# Side-chain choices in a minibinder for a mycobacterial DUF2867 protein

The binder covers two helical stretches and the neighbouring loops of its target, a DUF2867 domain-containing protein from Mycobacteriaceae. It is a 64-residue minibinder that meets this surface mainly through its second and third helices.

Target sequence: MTKTQASEHRVRQVHPVDALLSVSTLGRIDYADAFEVGIEHPLERSAEDWMRTILEGAPVHMRIRLLSAWSAIGLKLRPPGSNRTILGWPIRDTVADSVLLGAHSRIGMPGELLLRRRDGGLLFATFVRQDNPIARRLWSTIEDSHVQTVRSLLERVRR

Starting binder sequence: MNLTPEDRRLLREYGREFRRLLREAKRKGMSLRERRAFRAFAWMARYDAKAMAKVVRIVREELA

Folding the sequences together gives this model.
């Protein structure tokens, strides 16, 4: 037995079910993933407040890396701190249990970030439409980095 | 960033090849939108030799 196996259960990748995908405004989802993170009191904050905790509460170096990567793939974000945004992402929809962020793309790769709160924790999902066939092929070059970045963001959220 | 000397060497080699391939892509009439996708992913892979190798391979295959 090892301590590593116990800590891996706090953040885990899960299959995004059709009900989760139906929240998207993209019209077509070409890539999707979802992660769960265990939180002791997930309902003490709104989904919007949790998303701010995750993205805007990240260390400066992580926020700079995120903004740089998103800019590099052409996402049309607003300046950080803008009204009705979270770390530059326009808020498309927000209710107590769910917040959806969405941005258009200059290279045909619009994306969405979704956070849902529920008993036991949070669910964080990423949806991407890939109208650019070359971007679709290239996704595999950064998929591992994307996954590790999401895990790192979620692991930092206090229990 | 803690790149090994080998990783730095590989990234320089892949970077040169990527730039050559991108010029070839332009010459062959690949659209700006497609070339921007190559640039975007190369930029994201700039500190990861394995990821950059994959980007170079994919660009090469698209031009074949």
């Amino acid at each position: 037995m090892t301590k590593t196996q116990a800590s891996e259960h706090r953040v885990r990748q899960v299959h995004p079910v059709d009900a989760l995908l139906s929240v998207s405004t993209l019209g077509r989802i070409d890539y999707a993933d979802a992660f769960e993170v265990g939180i002791e009191h997930p309902l003490e904050r709104s989904a919007e407040d949790w998303m701010r905790t995750i993205l805007e509460g990240a260390p400066v170096h992580m926020r700079i890396r995120l903004l740089s990567a998103w800019s590099a793939i052409g996402l049309k974000l607003r300046p950080p701190g803008s009204n009705r945004t979270i770390l530059g992402w326009p808020i498309r929809d927000t209710v107590a249990d769910s917040v959806l962020l969405g941005a258009h793309s200059r290279i045909g790769m619009p994306g969405e970030l979704l956070l849902r709160r529920r008993d036991g924790g949070l669910l964080f999902a990423t949806f991407v439409r890939q109208d650019n066939p070359i971007a679709r092929r290239l996704w595999s070059t950064i998929e591992d980095s994307h996954v590790q970045t999401v895990r790192s963001l979620l692991e930092r959220v206090r229990r | 960033m803690n790149l090994t000397p080998e990783d730095r060497r590989l990234l320089r080699e892949y970077g040169r090849e990527f730039r050559r391939l991108l010029r070839e892509a332009k010459r062959k009439g690949m659209s700006l939108r497609e070339r921007r996708a190559f640039r975007a992913f190369a930029w994201m892979a700039r500190y990861d030799a394995k990821a950059m190798a994959k980007v170079v391979r994919i660009v090469r295959e698209e031009l074949a």

All structures and binding effects here are computed predictions, not measurements. Each variant is made from, and compared with, the working design, meaning the best so far. Substitutions are always in the binder, and residues numbered above 64 belong to the target.

## Helix 2 and its surroundings

Binder E34 and A40 in helix 2 rest on target I134 and I73, respectively. In helix 3, A51 grazes T141 and E61 forms a salt bridge with R137. What do E34D, A40G, A51G and E61Y do together?

Predicted binding is far weaker, and no reliable bound arrangement emerges. The glycines may loosen the helices, and tyrosine cannot keep the salt bridge, but these effects cannot be separated.

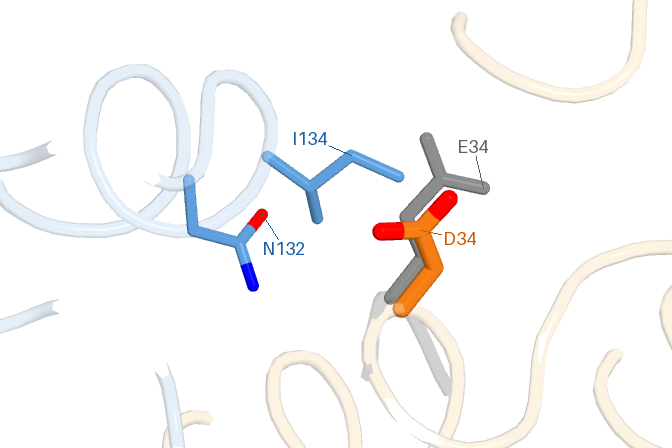
E34D near target N132 and I134, overlaid on the earlier design's pose, with the old side chain gray, the new one orange and target residues blue. Only one of the repeated predictions is pictured each time, with dashes for its possible hydrogen bonds; the text counts only contacts that most of the models share.

M30, in the loop before helix 2, lies against target I134, while A40 meets I73. How does M30R with A40V compare?

This variant ranks worse, and its placement is uncertain. A charge beside nonpolar I134 could be responsible, as could valine's branching, which suits helices less than alanine.

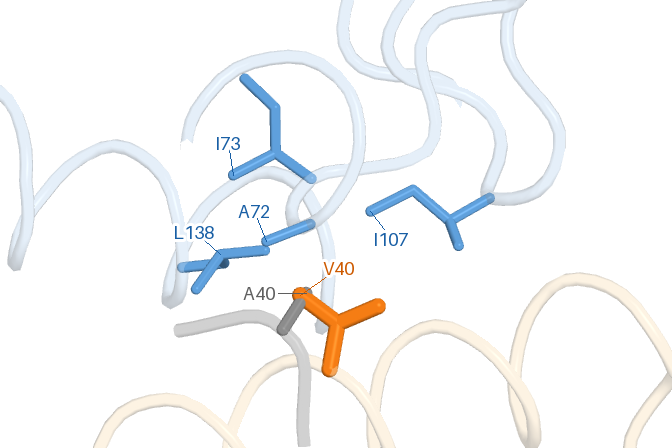
A40V among target A72, I73, I107 and L138.

F38 in helix 2 covers target I134 and L138. What follows from F38Q?

The variant is predicted to bind far more weakly. It cannot be placed with confidence, plausibly because a polar amide is a poor partner for two aliphatic side chains.

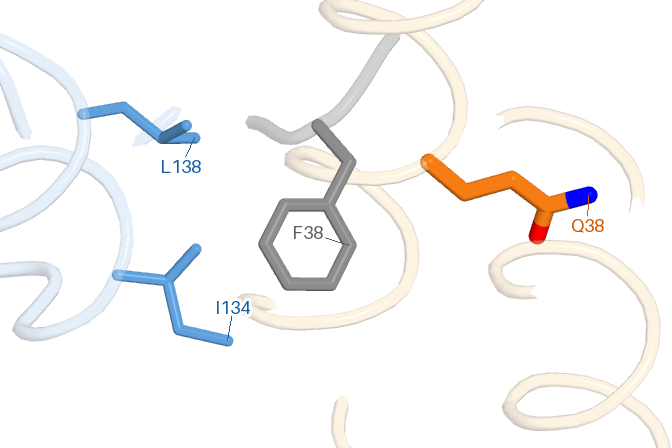
F38Q beside target I134 and L138, overlaid on the earlier design's pose.

One turn along, F41 contacts target M109, A135, L138, W139 and I142. How does F41M fare?

It ranks better and becomes the working design. M41 touches R137, L138 and T141, and binder A40 gains L138, while F38 and V55 lose L138 and K54 loses T141. Flexible methionine may let the helices settle more comfortably, though the contacts alone do not explain the gain.

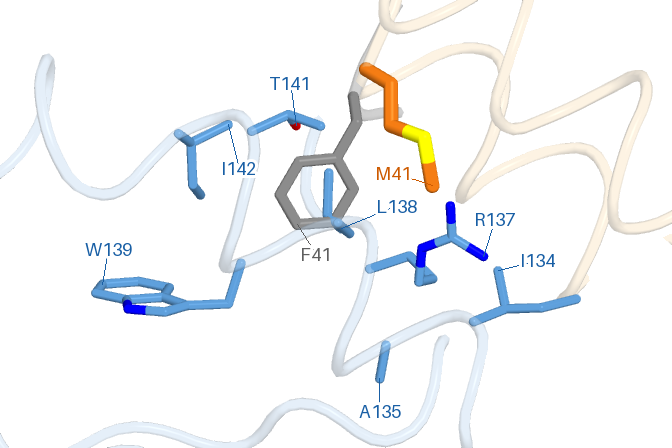
F41M with target A135, R137, L138, W139, T141 and I142.

## Helix 3 opposite the target helix

Binder E61 pairs with target R137. What is the effect of E61A?

The substitution is expected to reduce affinity greatly, and the complex is no longer dependably modelled. Alanine cannot pair with arginine, so loss of the salt bridge is the likely cause.

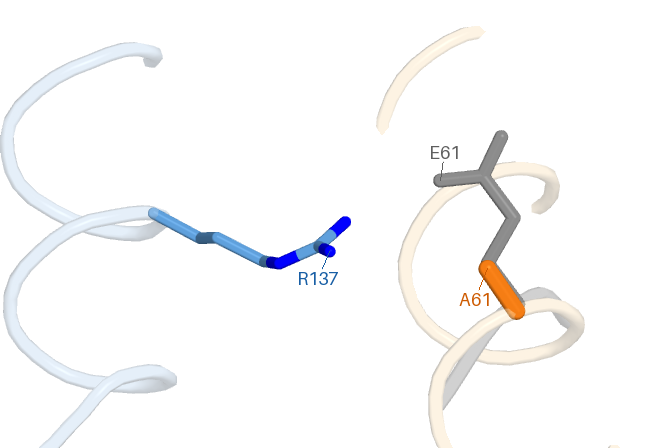
E61A opposite target R137.

Its neighbour E62 also forms a salt bridge with R137. Where does E62Q rank?

It ranks far worse. Q62 lies against I134, which binder M41 now touches too, but the bridge is gone. Since glutamine is about the size of glutamate, the charge appears to be what matters.

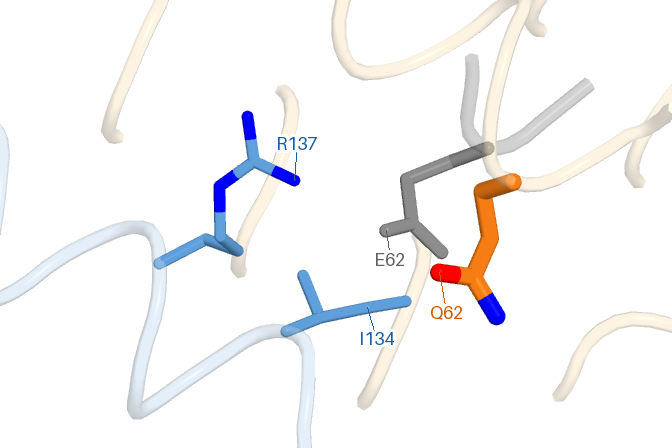
E62Q with target I134 and R137.

## The binder loop and the face of helix 2

In the working design, loop residue M30 only brushes target I134. What does M30F do?

Predicted binding is stronger, and F30 is carried forward. The ring touches I134 just as lightly, so the contacts offer no explanation.

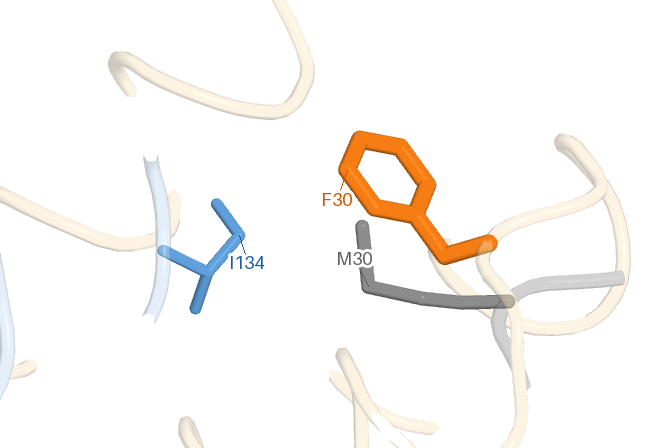
M30F near target I134.

M44 in helix 2 sits against target A69, I73 and I142, whereas N2, R19 and V56 make no lasting target contact. What comes of combining N2R, R19E, M44N and V56L?

The combination is far inferior by the score. N44 keeps only I142 and binder W43 loses S68, although F30 settles onto I134. A short polar residue on a nonpolar patch is the likeliest cause, but it is not tested alone.

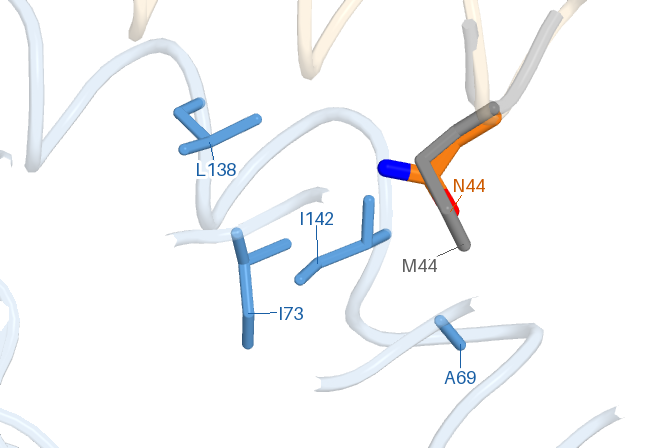
M44N among target A69, I73, L138 and I142.

Back in the loop, F30 skims target I134. How does F30L compare?

Binding is predicted to be much weaker, with no trustworthy bound position. Leucine is also hydrophobic, which suggests that side-chain shape matters here.

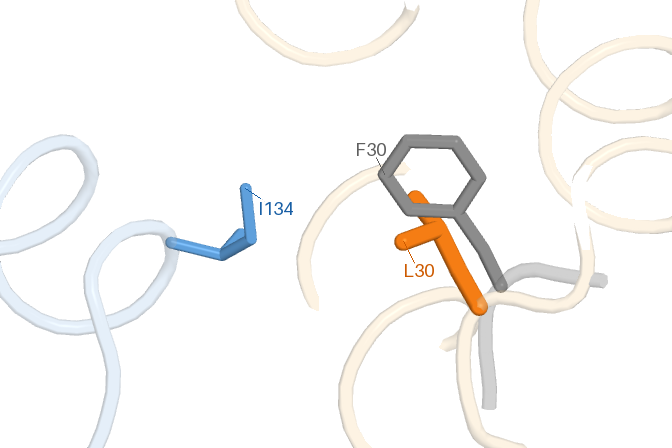
F30L near target I134, overlaid on the earlier design's pose.

In helix 2, R36 leans on target I107, and M41 on R137, L138 and T141. What happens with R36V and M41H?

The pair ranks far worse and leaves the binding geometry unresolved. Histidine may be too polar and rigid beside L138, or valine may unsettle the helix.

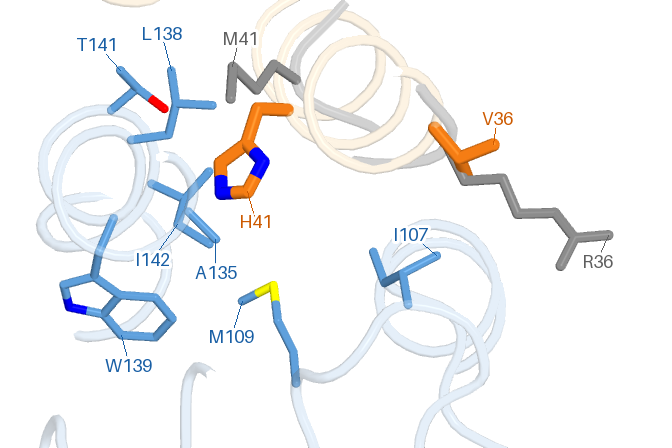
M41H and R36V with target I107, L138, T141 and I142.

A40 in helix 2 now touches target L138, while E62 in helix 3 touches I134 and pairs with R137. What do A40Q and E62L bring?

Together they are expected to reduce affinity sharply, and no convincing complex results. Losing the charge fits the E62Q result, and glutamine may also crowd the space alanine occupies.

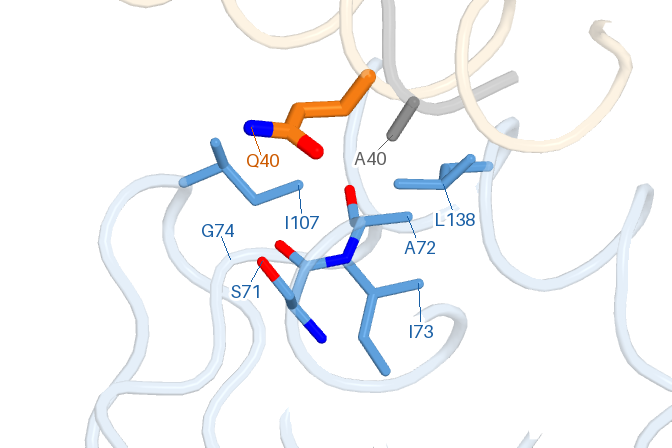
A40Q amid target A72, I73, I107 and L138.

Y14 in helix 1 has no consistent target contact, and F38 rests on I134. How do Y14D and F38M perform?

This variant is predicted to bind more tightly, and both substitutions enter the working design. M38 keeps I134, F30 closes onto it, E34 gains N132, and R33 hydrogen-bonds to the backbone of target S105. Unlike glutamine, methionine may preserve the nonpolar contact while letting its neighbours adjust, although Y14D could contribute.

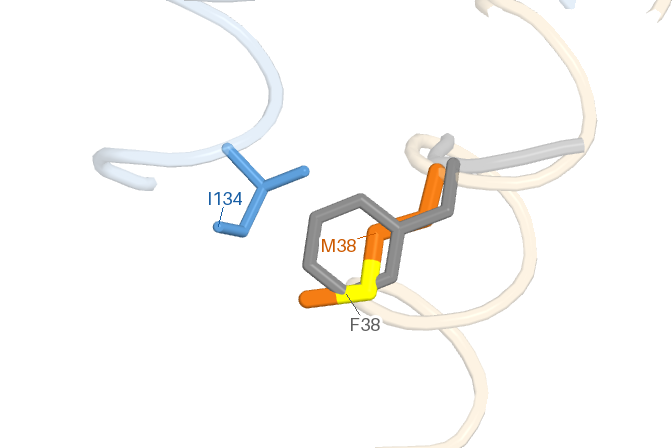
F38M against target I134.

## The target loops and adjoining helices

Besides its bond to target S105, R33 in helix 2 lies along I107 and G108. What does R33I change?

The ranking is about the same, so the working design keeps R33. I33 retains only I107, while binder F30 loses I134 and R36 loses I107. The backbone hydrogen bond therefore seems dispensable.

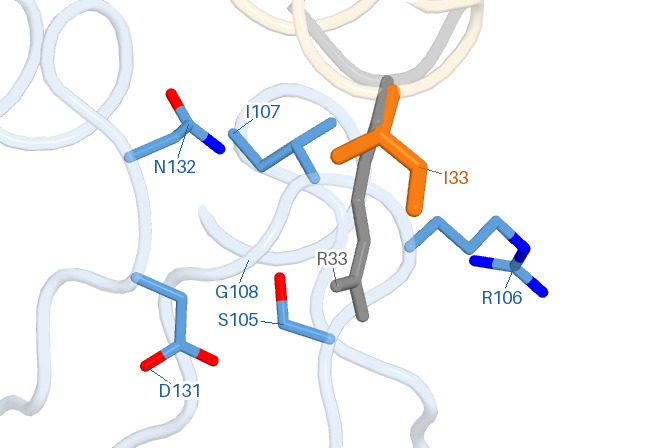
R33I beside target S105, I107 and G108.

R33 thus still meets target S105, I107 and G108, and M44 meets A69, I73 and I142. Loop residues N2 and D48 have no regular target partner. What results from N2R, R33E, M44F and D48N?

The variant is superior by the score, and all four are carried forward. E33 stays against I107 and G108 and hydrogen-bonds to N132 and the G108 backbone. F44 adds A72 to its predecessor's contacts, W43 gains A69, and R36 approaches the like-charged target R106. Fuller nonpolar coverage and the new hydrogen bonds may both help, but no single substitution can take the credit.

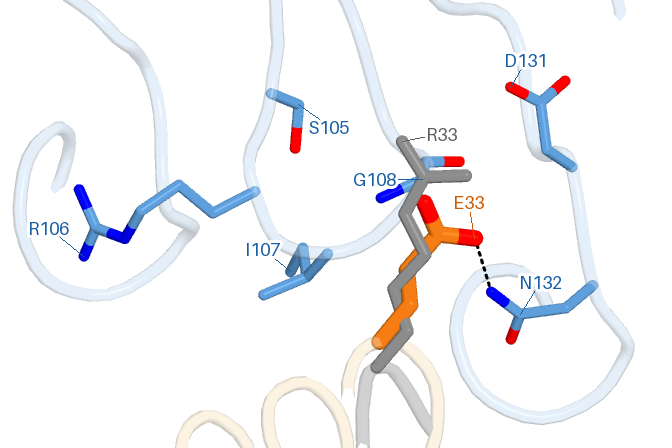
R33E with target S105, R106, I107, G108 and N132.

Binder R36 now touches target R106 and I107, placing two positive charges close together. How does R36K fare?

Predicted binding is essentially unchanged, and R36 stays. Lysine keeps I107 and avoids R106, but E33 loses its G108 contact and its hydrogen bonds. Reduced repulsion may offset those losses, or neither may matter much.

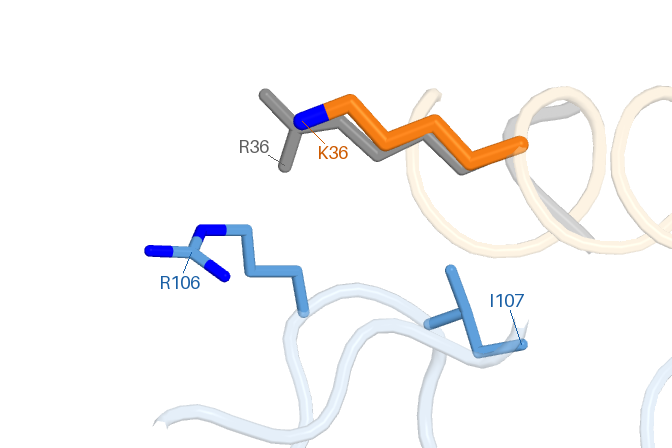
R36K next to target R106 and I107.

In helix 2, E34 contacts target N132 and I134, and A37 contacts I107 and I134. What is the effect of E34R with A37D?

The variant is predicted to bind far more weakly, and its position on the target is unclear. Aspartate probably puts a charge between two isoleucines, though the charge reversal at 34 may also cost something.

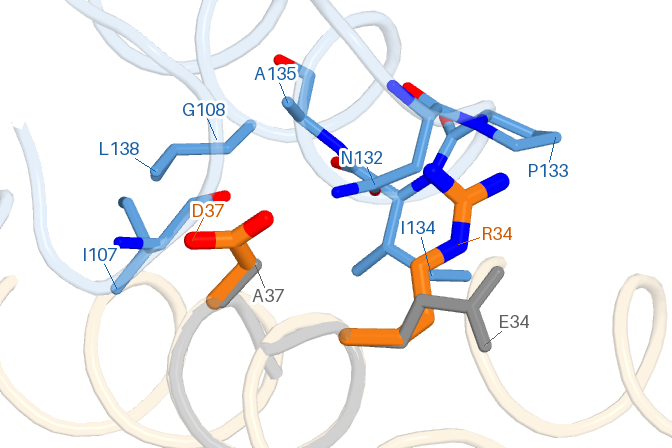
A37D and E34R near target I107, N132 and I134, overlaid on the earlier design's pose.

Loop residue F30 now sits against target I134. Where does F30I rank?

It ranks worse. I30 makes no lasting target contact, E33 loses its bond to G108, W43 loses A69, and R36 is no longer near the charge of R106. Isoleucine may lack the ring's reach, consistent with the shape preference suggested by leucine.

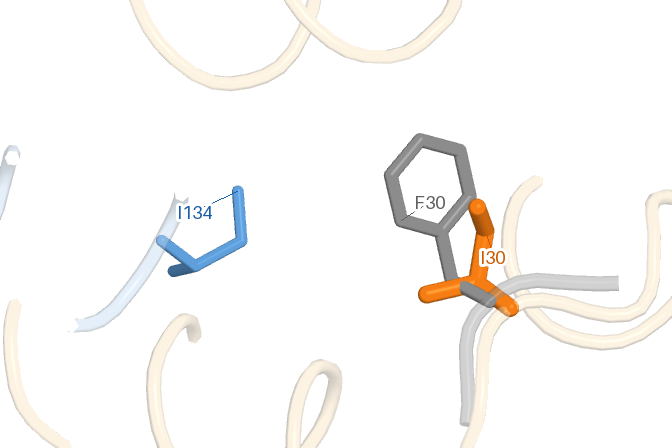
F30I near target I134.

## The interface as a whole

The best design carries N2R, Y14D, M30F, R33E, F38M, F41M, M44F and D48N. It ranks far better than the start, and its interface is modelled with confidence.

Final binder sequence: MRLTPEDRRLLREDGREFRRLLREAKRKGFSLEERRAMRAMAWFARYNAKAMAKVVRIVREELA

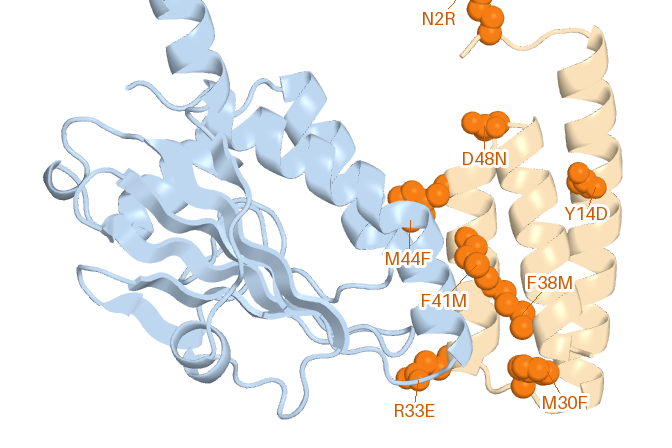
The final complex, with the target pale blue, the binder pale orange and side chains that differ from the start as orange spheres.

The predictions favor a nonpolar face on helix 2, with M38 on target I134, M41 on R137 and L138, and W43 and F44 over the helix bearing A69 and A72. Methionine at 41 and phenylalanine at loop position 30 are each supported by a single substitution, whereas M38 and F44 are supported only in combinations. Alanine appears to suit 37 and 40, though neither is varied alone.

On helix 3, they favor negative charges at both 61 and 62, facing target R137. The side facing the target loops seems more tolerant, accepting arginine, isoleucine or glutamate at 33 and arginine or lysine at 36.

The predictions argue against neutralizing E61 or E62, putting glutamine at 38, or replacing F30 with leucine or isoleucine. With less certainty, they also discourage polar or charged side chains at 37, 40, 41 and 44, and glycines within the helices.